How a nanobody's grip on a PqqD family protein changes, one mutation at a time

The target is a PqqD family protein from Pseudonocardiaceae, and the sequence used here may be one domain of a longer protein. PqqD proteins are best known as peptide-binding partners in the making of the cofactor PQQ.

Target sequence: MEHTIPLRRADVRTRRYRGVLVIATSERAFELNEEAEFVFRAIDGAATVHDIAARLADRYRYALLDAIADTWALVEALAERNVVVTAPGQAGATSSYGWTSPSAL

The binder is a nanobody, a single antibody domain that reaches its target mainly through three loops, CDR1, CDR2 and CDR3.

Starting nanobody: QVQLQESGGGLVQAGGSLRLSCTASGRTTSLYTMGWFRQAPGKDREFVAAIRWGSGSTDNAGSVKGRFTISRDNAKNTVYLQMNSLKPEDTAVYYCAARDYLIYDPRGGYAYWGQGTQVTVSS

Modelled complex:
């Protein structure tokens, strides 16, 4: 699933509180640890799990395969909590003007 | 929340072996590291071993390297600590602990802890 493209759900709110990134859904709020924040901030609707994992591996000096496994596990945890959705990987840009998936609310 | 339940502790002769188990239940999908700590009478709690849930990479304290092996069974949400060549100084309460991506601790600590299981190694 490393070619999966995560996308933040439109109804998720974020703020920084005392240096900690807090994300909130309609049900819950979560304080992200440093690695989770790095991954979350890399979710832009264009980067694949593999792309994000490569950045994580470079930043924290992990083996790439370890970073892919950890990034995927975190994306799944965020999806279960309605923070992100996943879409198949695509070549080329995904335009916000022409995006046919669920739009921002 | 996450609950951690240890089992497998007991009394064993020096040179013997035990296998500890820790099963996680509840909202476990944001856990990324599970591990074991121990606390001997009169001592501070110390790190023993940990395993990353996604990759399976492990880390062991120097004092147990080569004798203890941490492993996991993802289907059962369980981690194991195989303890071989046990010594009297391994006598302690052993605690399972877990780190969570979605819980910030400025000290990098473990968010969840079990109640502990006693391991006693007689000479």
């Amino acid at each position: 699933m490393e070619h999966t493209i995560p996308l933040r759900r439109a109804d998720v709110r974020t703020r920084r509180y005392r240096g900690v990134l807090v994300i909130a859904t309609s049900e819950r709020a979560f304080e992200l640890n440093e690695e989770a924040e790095f991954v979350f901030r890399a979710i832009d609707g264009a980067a694949t799990v593999h792309d994000i994992a490569a950045r994580l591996a470079d930043r924290y000096r992990y083996a790439l395969l370890d970073a892919i496994a950890d990034t995927w596990a975190l994306v799944e945890a965020l999806a279960e909590r309605n923070v992100v959705v996943t879409a198949p990987g695509q070549a080329g840009a995904t335009s916000s003007y022409g995006w046919t998936s669920p739009s921002a609310l | 929340q996450v609950q951690l339940q240890e089992s497998g502790g007991g009394l064993v002769q020096a040179g013997g072996s035990l296998r500890l188990s820790c099963t996680a239940s509840g909202r476990t999908t944001s856990l990324y590291t599970m591990g074991w700590f121990r606390q001997a009478p009169g001592k501070d709690r110390e790190f023993v071993a940990a395993i990353r849930w996604g990759s399976g990479s492990t880390d062991n304290a120097g004092s147990v390297k080569g004798r203890f092996t941490i492993s996991r069974d993802n289907a059962k949400n369980t981690v194991y600590l195989q303890m071989n060549s046990l010594k009297p100084e391994d006598t302690a309460v052993y605690y399972c602990a877990a780190r969570d991506y979605l819980i910030y601790d400025p000290r990098g600590g473990y968010a969840y802890w079990g109640q502990g299981t006693q391991v006693t190694v007689s000479s």

Residues are numbered sequentially along each chain as shown, not by an antibody numbering scheme. Every structure and every change in binding described here is computed, not measured.

The site on the target combines helices, strands and a connecting loop. Its helices offer acids (E35, D66, D70, E80), small or greasy residues (A36, L74) and a basic one, R81. Beside them lie V20, F30 and E31 on strands, with L32 and N33 in a loop. In the starting model, the binder's CDR3 runs along the strand and loop: Y101 and I103 make backbone-to-backbone hydrogen bonds with the target's N33 and E31, L102 rests on F30 and R81, and Y104 lies against V20, E31 and L32. CDR2 faces the acids, with R52 in salt bridges to E35 and D70, and S55 and S57 at D66. CDR1 supplies hydrogen bonds from T29 to E80 and R81, from S30 to R81, and from Y32 to N33. The binder's R27 sits near the target's R28, two positive charges close together.

Each design below changes the parent, meaning the best version so far. A mutation is kept only if it improves on that parent.

The first design carries L102->V, in the middle of CDR3. Computed binding goes down, so the starting sequence remains the parent. L102 lies against the target's F30 and R81, whereas the model gives no reliable placement for V102. Valine is also greasy but smaller than leucine, so it probably covers less of this surface.

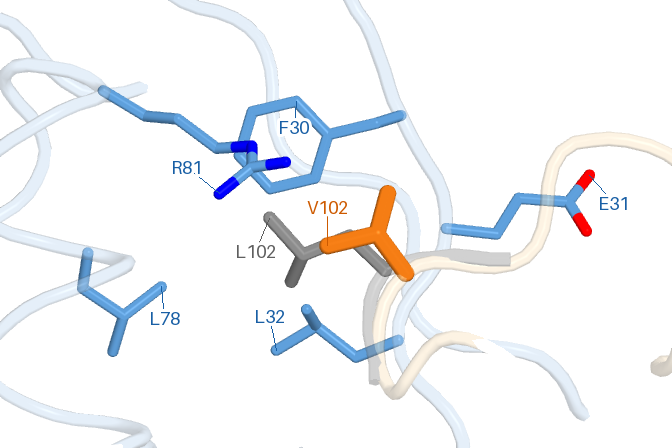
Close-up of L102->V, with the old side chain in gray, the new one in orange and the target's F30, E31, L32, L78 and R81 in blue. In every panel, a dashed line is a polar contact in that particular model; some don't hold up in repeat predictions, and the text doesn't count them.

Next comes R52->Y, in CDR2. Computed binding goes down again, and the parent keeps R52. That arginine forms salt bridges with the target's E35 and D70, while Y52 has no position that can be trusted. Tyrosine can hydrogen-bond, but it has no positive charge to offer two acids, which is the likely cost.

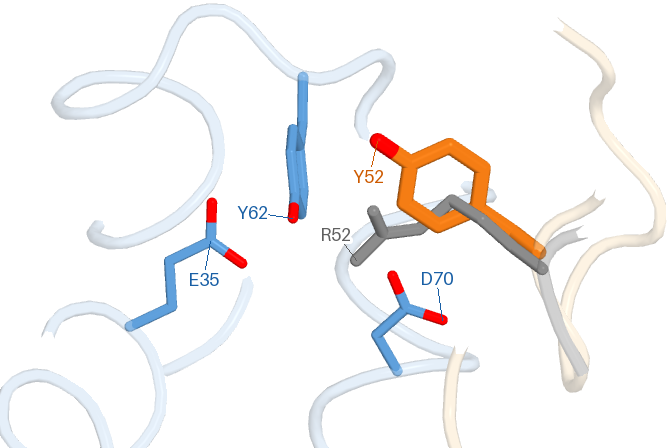
Close-up of R52->Y, with the target's E35, Y62 and D70.

The following design makes the mutation I103->V, in CDR3. Computed binding goes up, and V103 joins the parent. The contacts do not explain why. I103 has a backbone-to-backbone hydrogen bond with the target's E31, yet V103 is modelled with only a light touch on E31 and N33. The side chain stays greasy and becomes slightly smaller, but nothing in the interface shows where a benefit would come from.

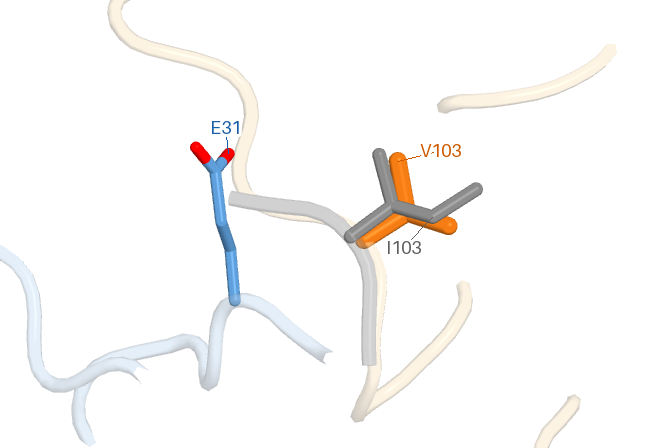
Close-up of I103->V beside the target's E31.

With V103 in place, position 52 is changed once more, this time by R52->L. Computed binding drops sharply, and R52 stays. In this parent the arginine makes salt bridges with the target's D66 and D70 and also lies against Y62 and D66. No dependable placement emerges for L52. Leucine is greasy and uncharged, so it can't replace the attraction between arginine and the acids.

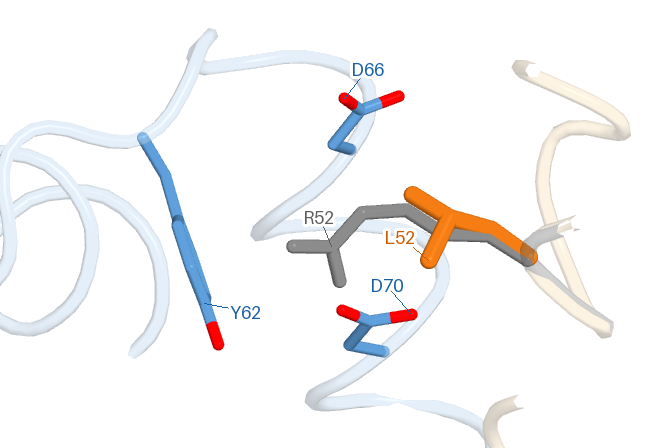
R52->L laid onto the earlier design's pose, with the target's Y62, D66 and D70.

Position 102 returns with L102->F. Computed binding goes up, and the parent now carries F102 as well as V103. L102 reached the target's F30 and R81. F102 keeps both and adds L32, L74, A77 and L78, so it is surrounded mostly by greasy side chains. Elsewhere, the side chain of the binder's Y101 gains a hydrogen bond to the backbone of the target's D70, and the backbone of Y104 gains one to E31, while S30 loses its hydrogen bond to R81. The larger, aromatic side chain probably suits this greasy patch better than leucine does.

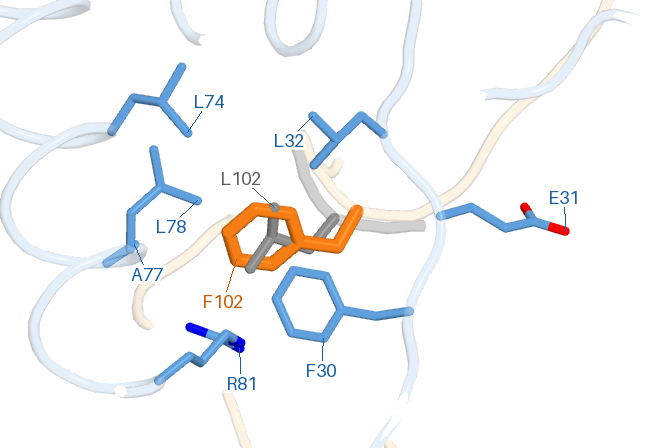
Close-up of L102->F among the target's F30, E31, L32, L74, A77, L78 and R81.

The same position then receives F102->T. Computed binding goes down, and the parent keeps F102. T102 still touches the target's F30 and R81 but loses L32, L74, A77 and L78. The binder's S30 regains its hydrogen bond to R81, which is evidently not enough to compensate. Threonine is smaller and more polar than phenylalanine, a plausible reason for the poorer fit to a greasy surface.

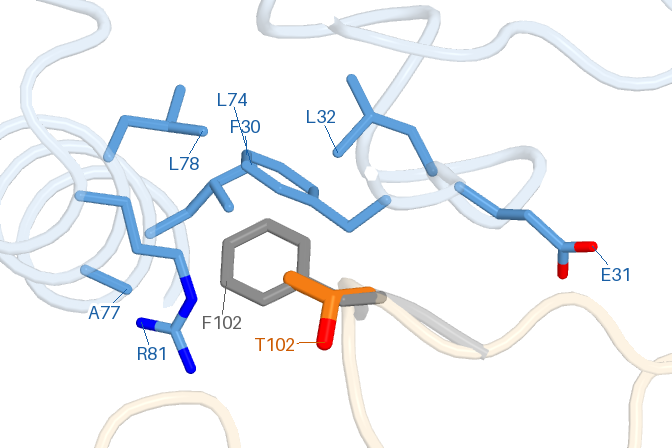
Close-up of F102->T among the target's F30, E31, L32, L74, A77, L78 and R81.

At the start of CDR3, the mutation is R99->N. Computed binding falls steeply, and R99 is retained. In the parent, R99 forms a salt bridge with the target's E35; N99 cannot be placed with confidence. Asparagine is polar but neutral, so the loss of the charge pair is the likely problem.

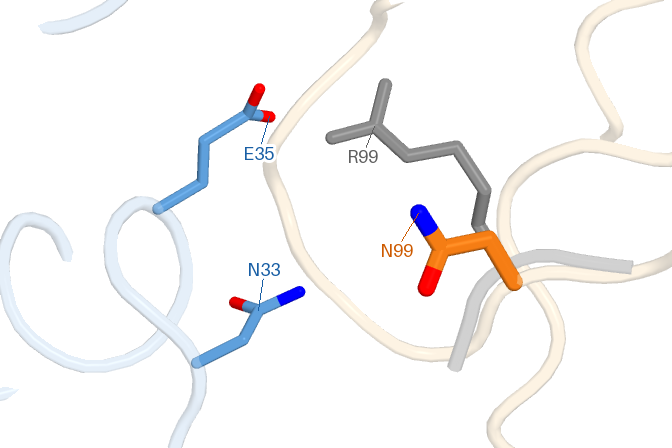
R99->N laid onto the earlier design's pose, with the target's N33 and E35.

In CDR1, T29->Y is the next mutation. Computed binding goes down, and T29 stays in the parent. On contacts alone this is surprising. T29 hydrogen-bonds to the target's E80 and R81 and rests on E80. Y29 keeps both hydrogen bonds and lies against A77, E80 and R81, a broader contact than before. The listed contacts give no reason for the loss, and they serve as a reminder that more contact does not guarantee better predicted binding.

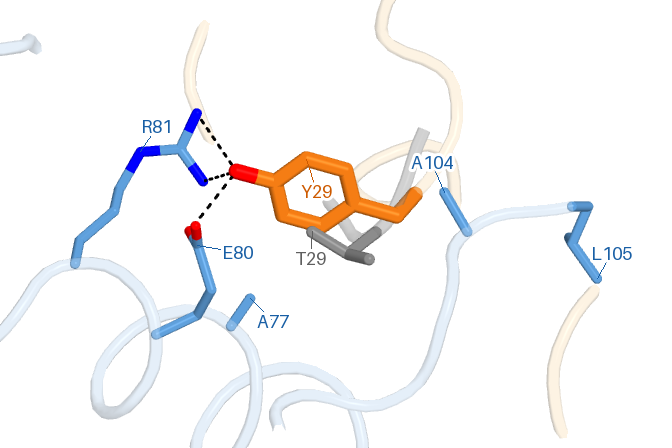
Close-up of T29->Y, with the target's A77, E80, R81, A104 and L105.

CDR2 is changed again by S57->D. Computed binding drops by a large margin, and the parent keeps S57. The serine hydrogen-bonds to the target's D66, but D57 has no well-defined place in the model. Aspartate would bring a negative charge towards an acid, and repulsion between the two is a reasonable explanation.

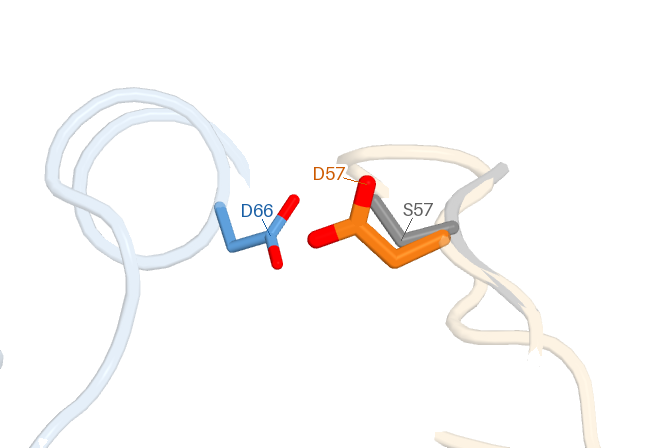
S57->D laid onto the earlier design's pose, with the target's D66.

Further along CDR3, the design has Y104->T. Computed binding goes down, and Y104 remains. The tyrosine lies against the target's V20 and E31, and its backbone hydrogen-bonds to E31. T104 keeps the contact with V20 and a hydrogen bond to E31, but no longer rests against E31. Threonine is much smaller and has no aromatic ring, so reduced coverage of the strand may account for the loss.

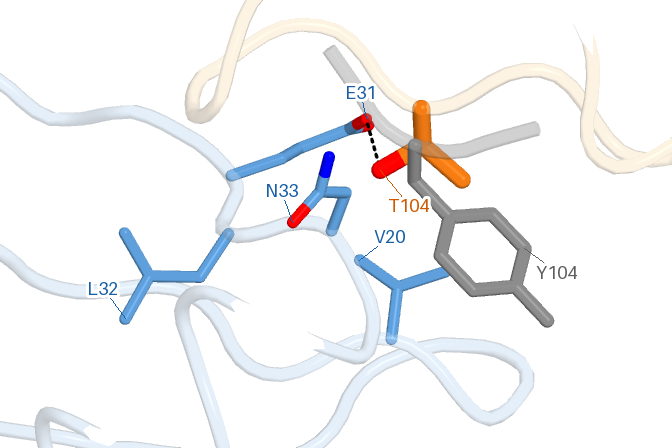
Close-up of Y104->T, with the target's V20, E31, L32 and N33.

A similar exchange, Y101->T, is made three residues earlier. Here computed binding goes down much further, and Y101 is kept. This tyrosine does several jobs: it shares a backbone-to-backbone hydrogen bond with the target's N33, lies against A36 and L74, and uses its side chain to hydrogen-bond to the backbone of D70. For T101 the model settles on no clear arrangement. Threonine lacks tyrosine's size and ring, so it probably cannot fill the same space beside A36 and L74.

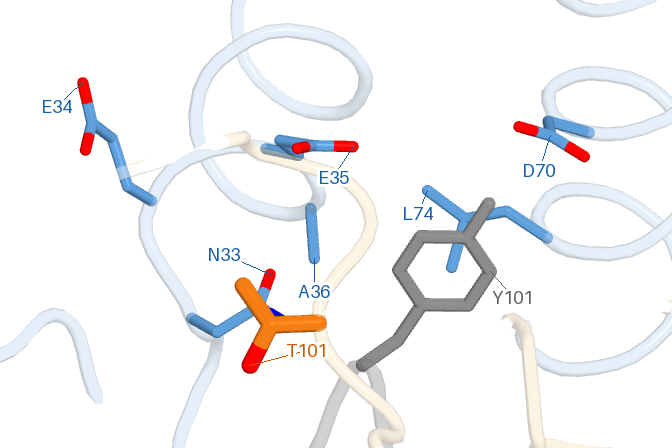
Y101->T laid onto the earlier design's pose, with the target's N33, E34, E35, A36, D70 and L74.

Back in CDR1, the mutation is Y32->W. Computed binding falls heavily, and the parent holds on to Y32. The tyrosine hydrogen-bonds to the target's N33, while W32 is left without a trustworthy position. Tryptophan is aromatic too, but it is bulkier and lacks tyrosine's hydroxyl group. Either difference could matter, and this one mutation cannot separate them.

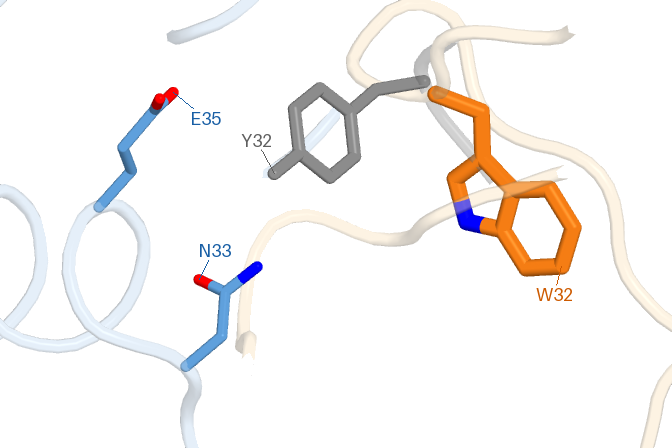
Y32->W laid onto the earlier design's pose, with the target's N33 and E35.

Position 102 is tested with a charge in F102->E. Computed binding goes down by a wide margin, leaving F102 in the parent. The phenylalanine touches the target's F30, L32, L74, A77, L78 and R81; the contacts of E102 cannot be read reliably. Although R81 is positively charged, most of the neighbours are greasy, and a charged side chain is probably a poor match for them.

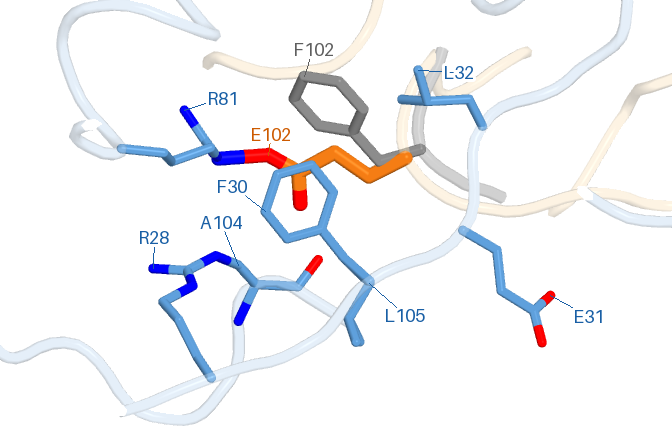
Close-up of F102->E, with the target's R28, F30, E31, L32, R81, A104 and L105.

A different replacement at the same place is F102->P. Once more computed binding declines greatly, and F102 stays. P102 has no confident placement against the patch that the phenylalanine covers. Proline is fairly nonpolar, but it is smaller and not aromatic, so avoiding charge does not appear to be sufficient here.

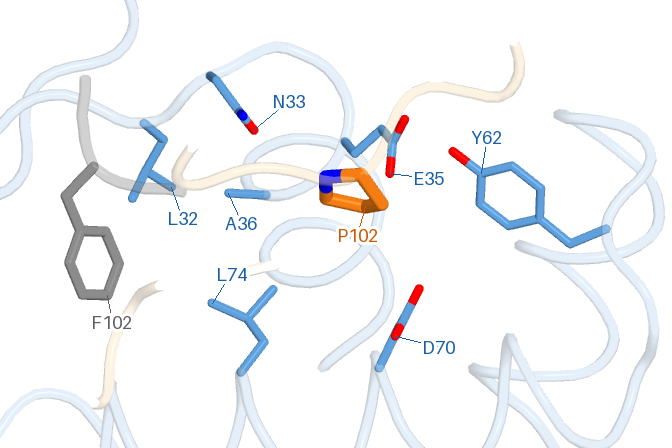
F102->P laid onto the earlier design's pose, with the target's L32, N33, E35, A36, Y62, D70 and L74.

Position 99 is revisited with R99->H. Computed binding plunges, and the parent keeps its arginine. R99 pairs with the target's E35, and H99 yields no arrangement from which contacts can be read with any certainty. Histidine is usually uncharged near neutral pH, so it is likely to be a weaker partner for an acid than arginine, in line with the result for asparagine.

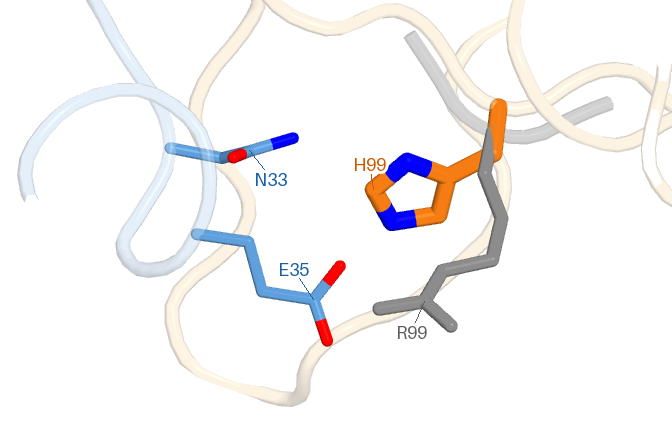
Close-up of R99->H, with the target's N33 and E35.

The next design changes CDR1 through R27->W. Computed binding goes up, and W27 is added to the parent alongside F102 and V103. R27 lies against the target's R81, with R28 also nearby, so it holds a positive charge close to two others. W27 makes no lasting contact with the target. The gain therefore seems to come from removing a repulsion, not from a new attraction, though with one replacement tried this remains an inference.

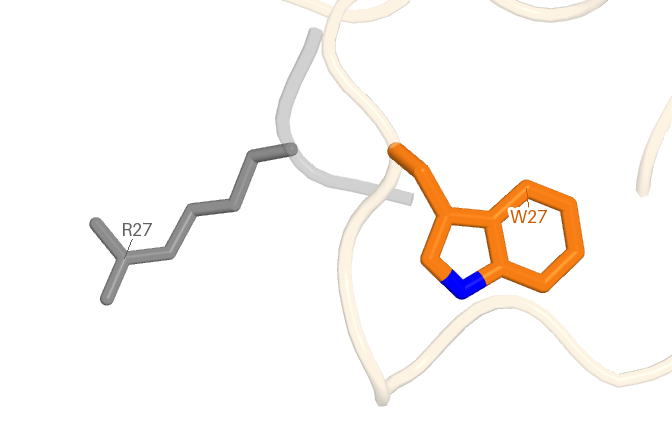
R27->W with the old binder laid onto the new pose, where no target residue is close enough to be drawn.

On this parent, CDR2 receives R52->T. Computed binding collapses, and R52 is kept. The arginine still bridges to the target's D66 and D70 and lies against Y62 and D66, whereas T52 cannot be positioned convincingly. Threonine is small and neutral, so it can supply neither the charge nor the reach of arginine.

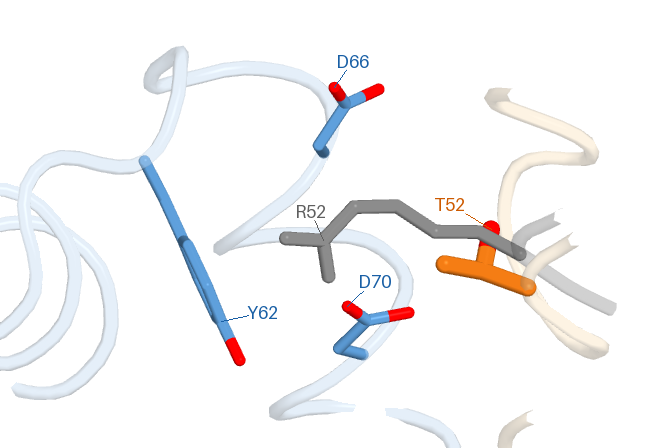
Close-up of R52->T, with the target's Y62, D66 and D70.

The best design overall is therefore the starting nanobody with three mutations, R27->W, L102->F and I103->V. Its computed binding is far above that of the starting sequence, and its predicted interface is confident.

Best nanobody: QVQLQESGGGLVQAGGSLRLSCTASGWTTSLYTMGWFRQAPGKDREFVAAIRWGSGSTDNAGSVKGRFTISRDNAKNTVYLQMNSLKPEDTAVYYCAARDYFVYDPRGGYAYWGQGTQVTVSS

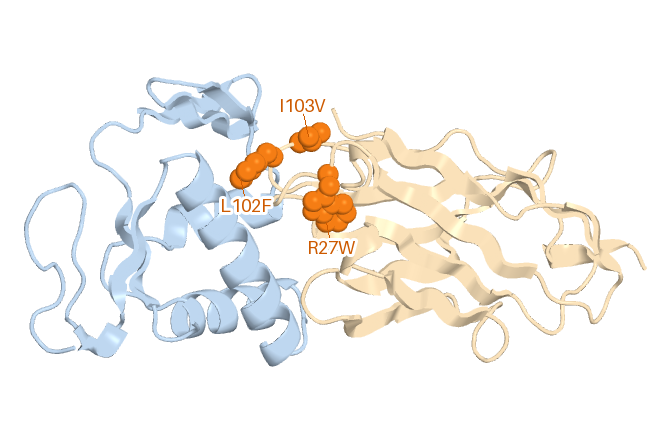
The whole final complex, with the target in pale blue, the binder in pale orange and the side chains that differ from the start shown as orange spheres.

What does this target want from a binder? The predictions favor arginine at the two positions that face its acids. R52 serves D66 and D70, and tyrosine, leucine and threonine all do worse there; R99 serves E35, and asparagine and histidine both fail badly. Near D66, they favor a small polar residue such as S57 and disfavor an added negative charge.

At the centre of CDR3, the predictions favor a large, greasy, aromatic side chain at position 102, where the target presents F30, L32, L74, A77 and L78. Phenylalanine does better than leucine, and leucine better than valine; threonine, glutamate and proline all fall short of phenylalanine. Tyrosine is favored over threonine at 101 and 104, and over tryptophan at 32. Valine is preferred to isoleucine at 103, for reasons the contacts leave open.

In CDR1, threonine at 29 is favored over tyrosine even though tyrosine touches more of the target. At 27, the predictions favor losing the arginine that faces the target's R28 and R81, although only tryptophan was tried, so other uncharged residues remain untested. The broad pattern is to place positive charge opposite the acids, keep it away from the target's arginines, and fill the greasy patch with an aromatic ring.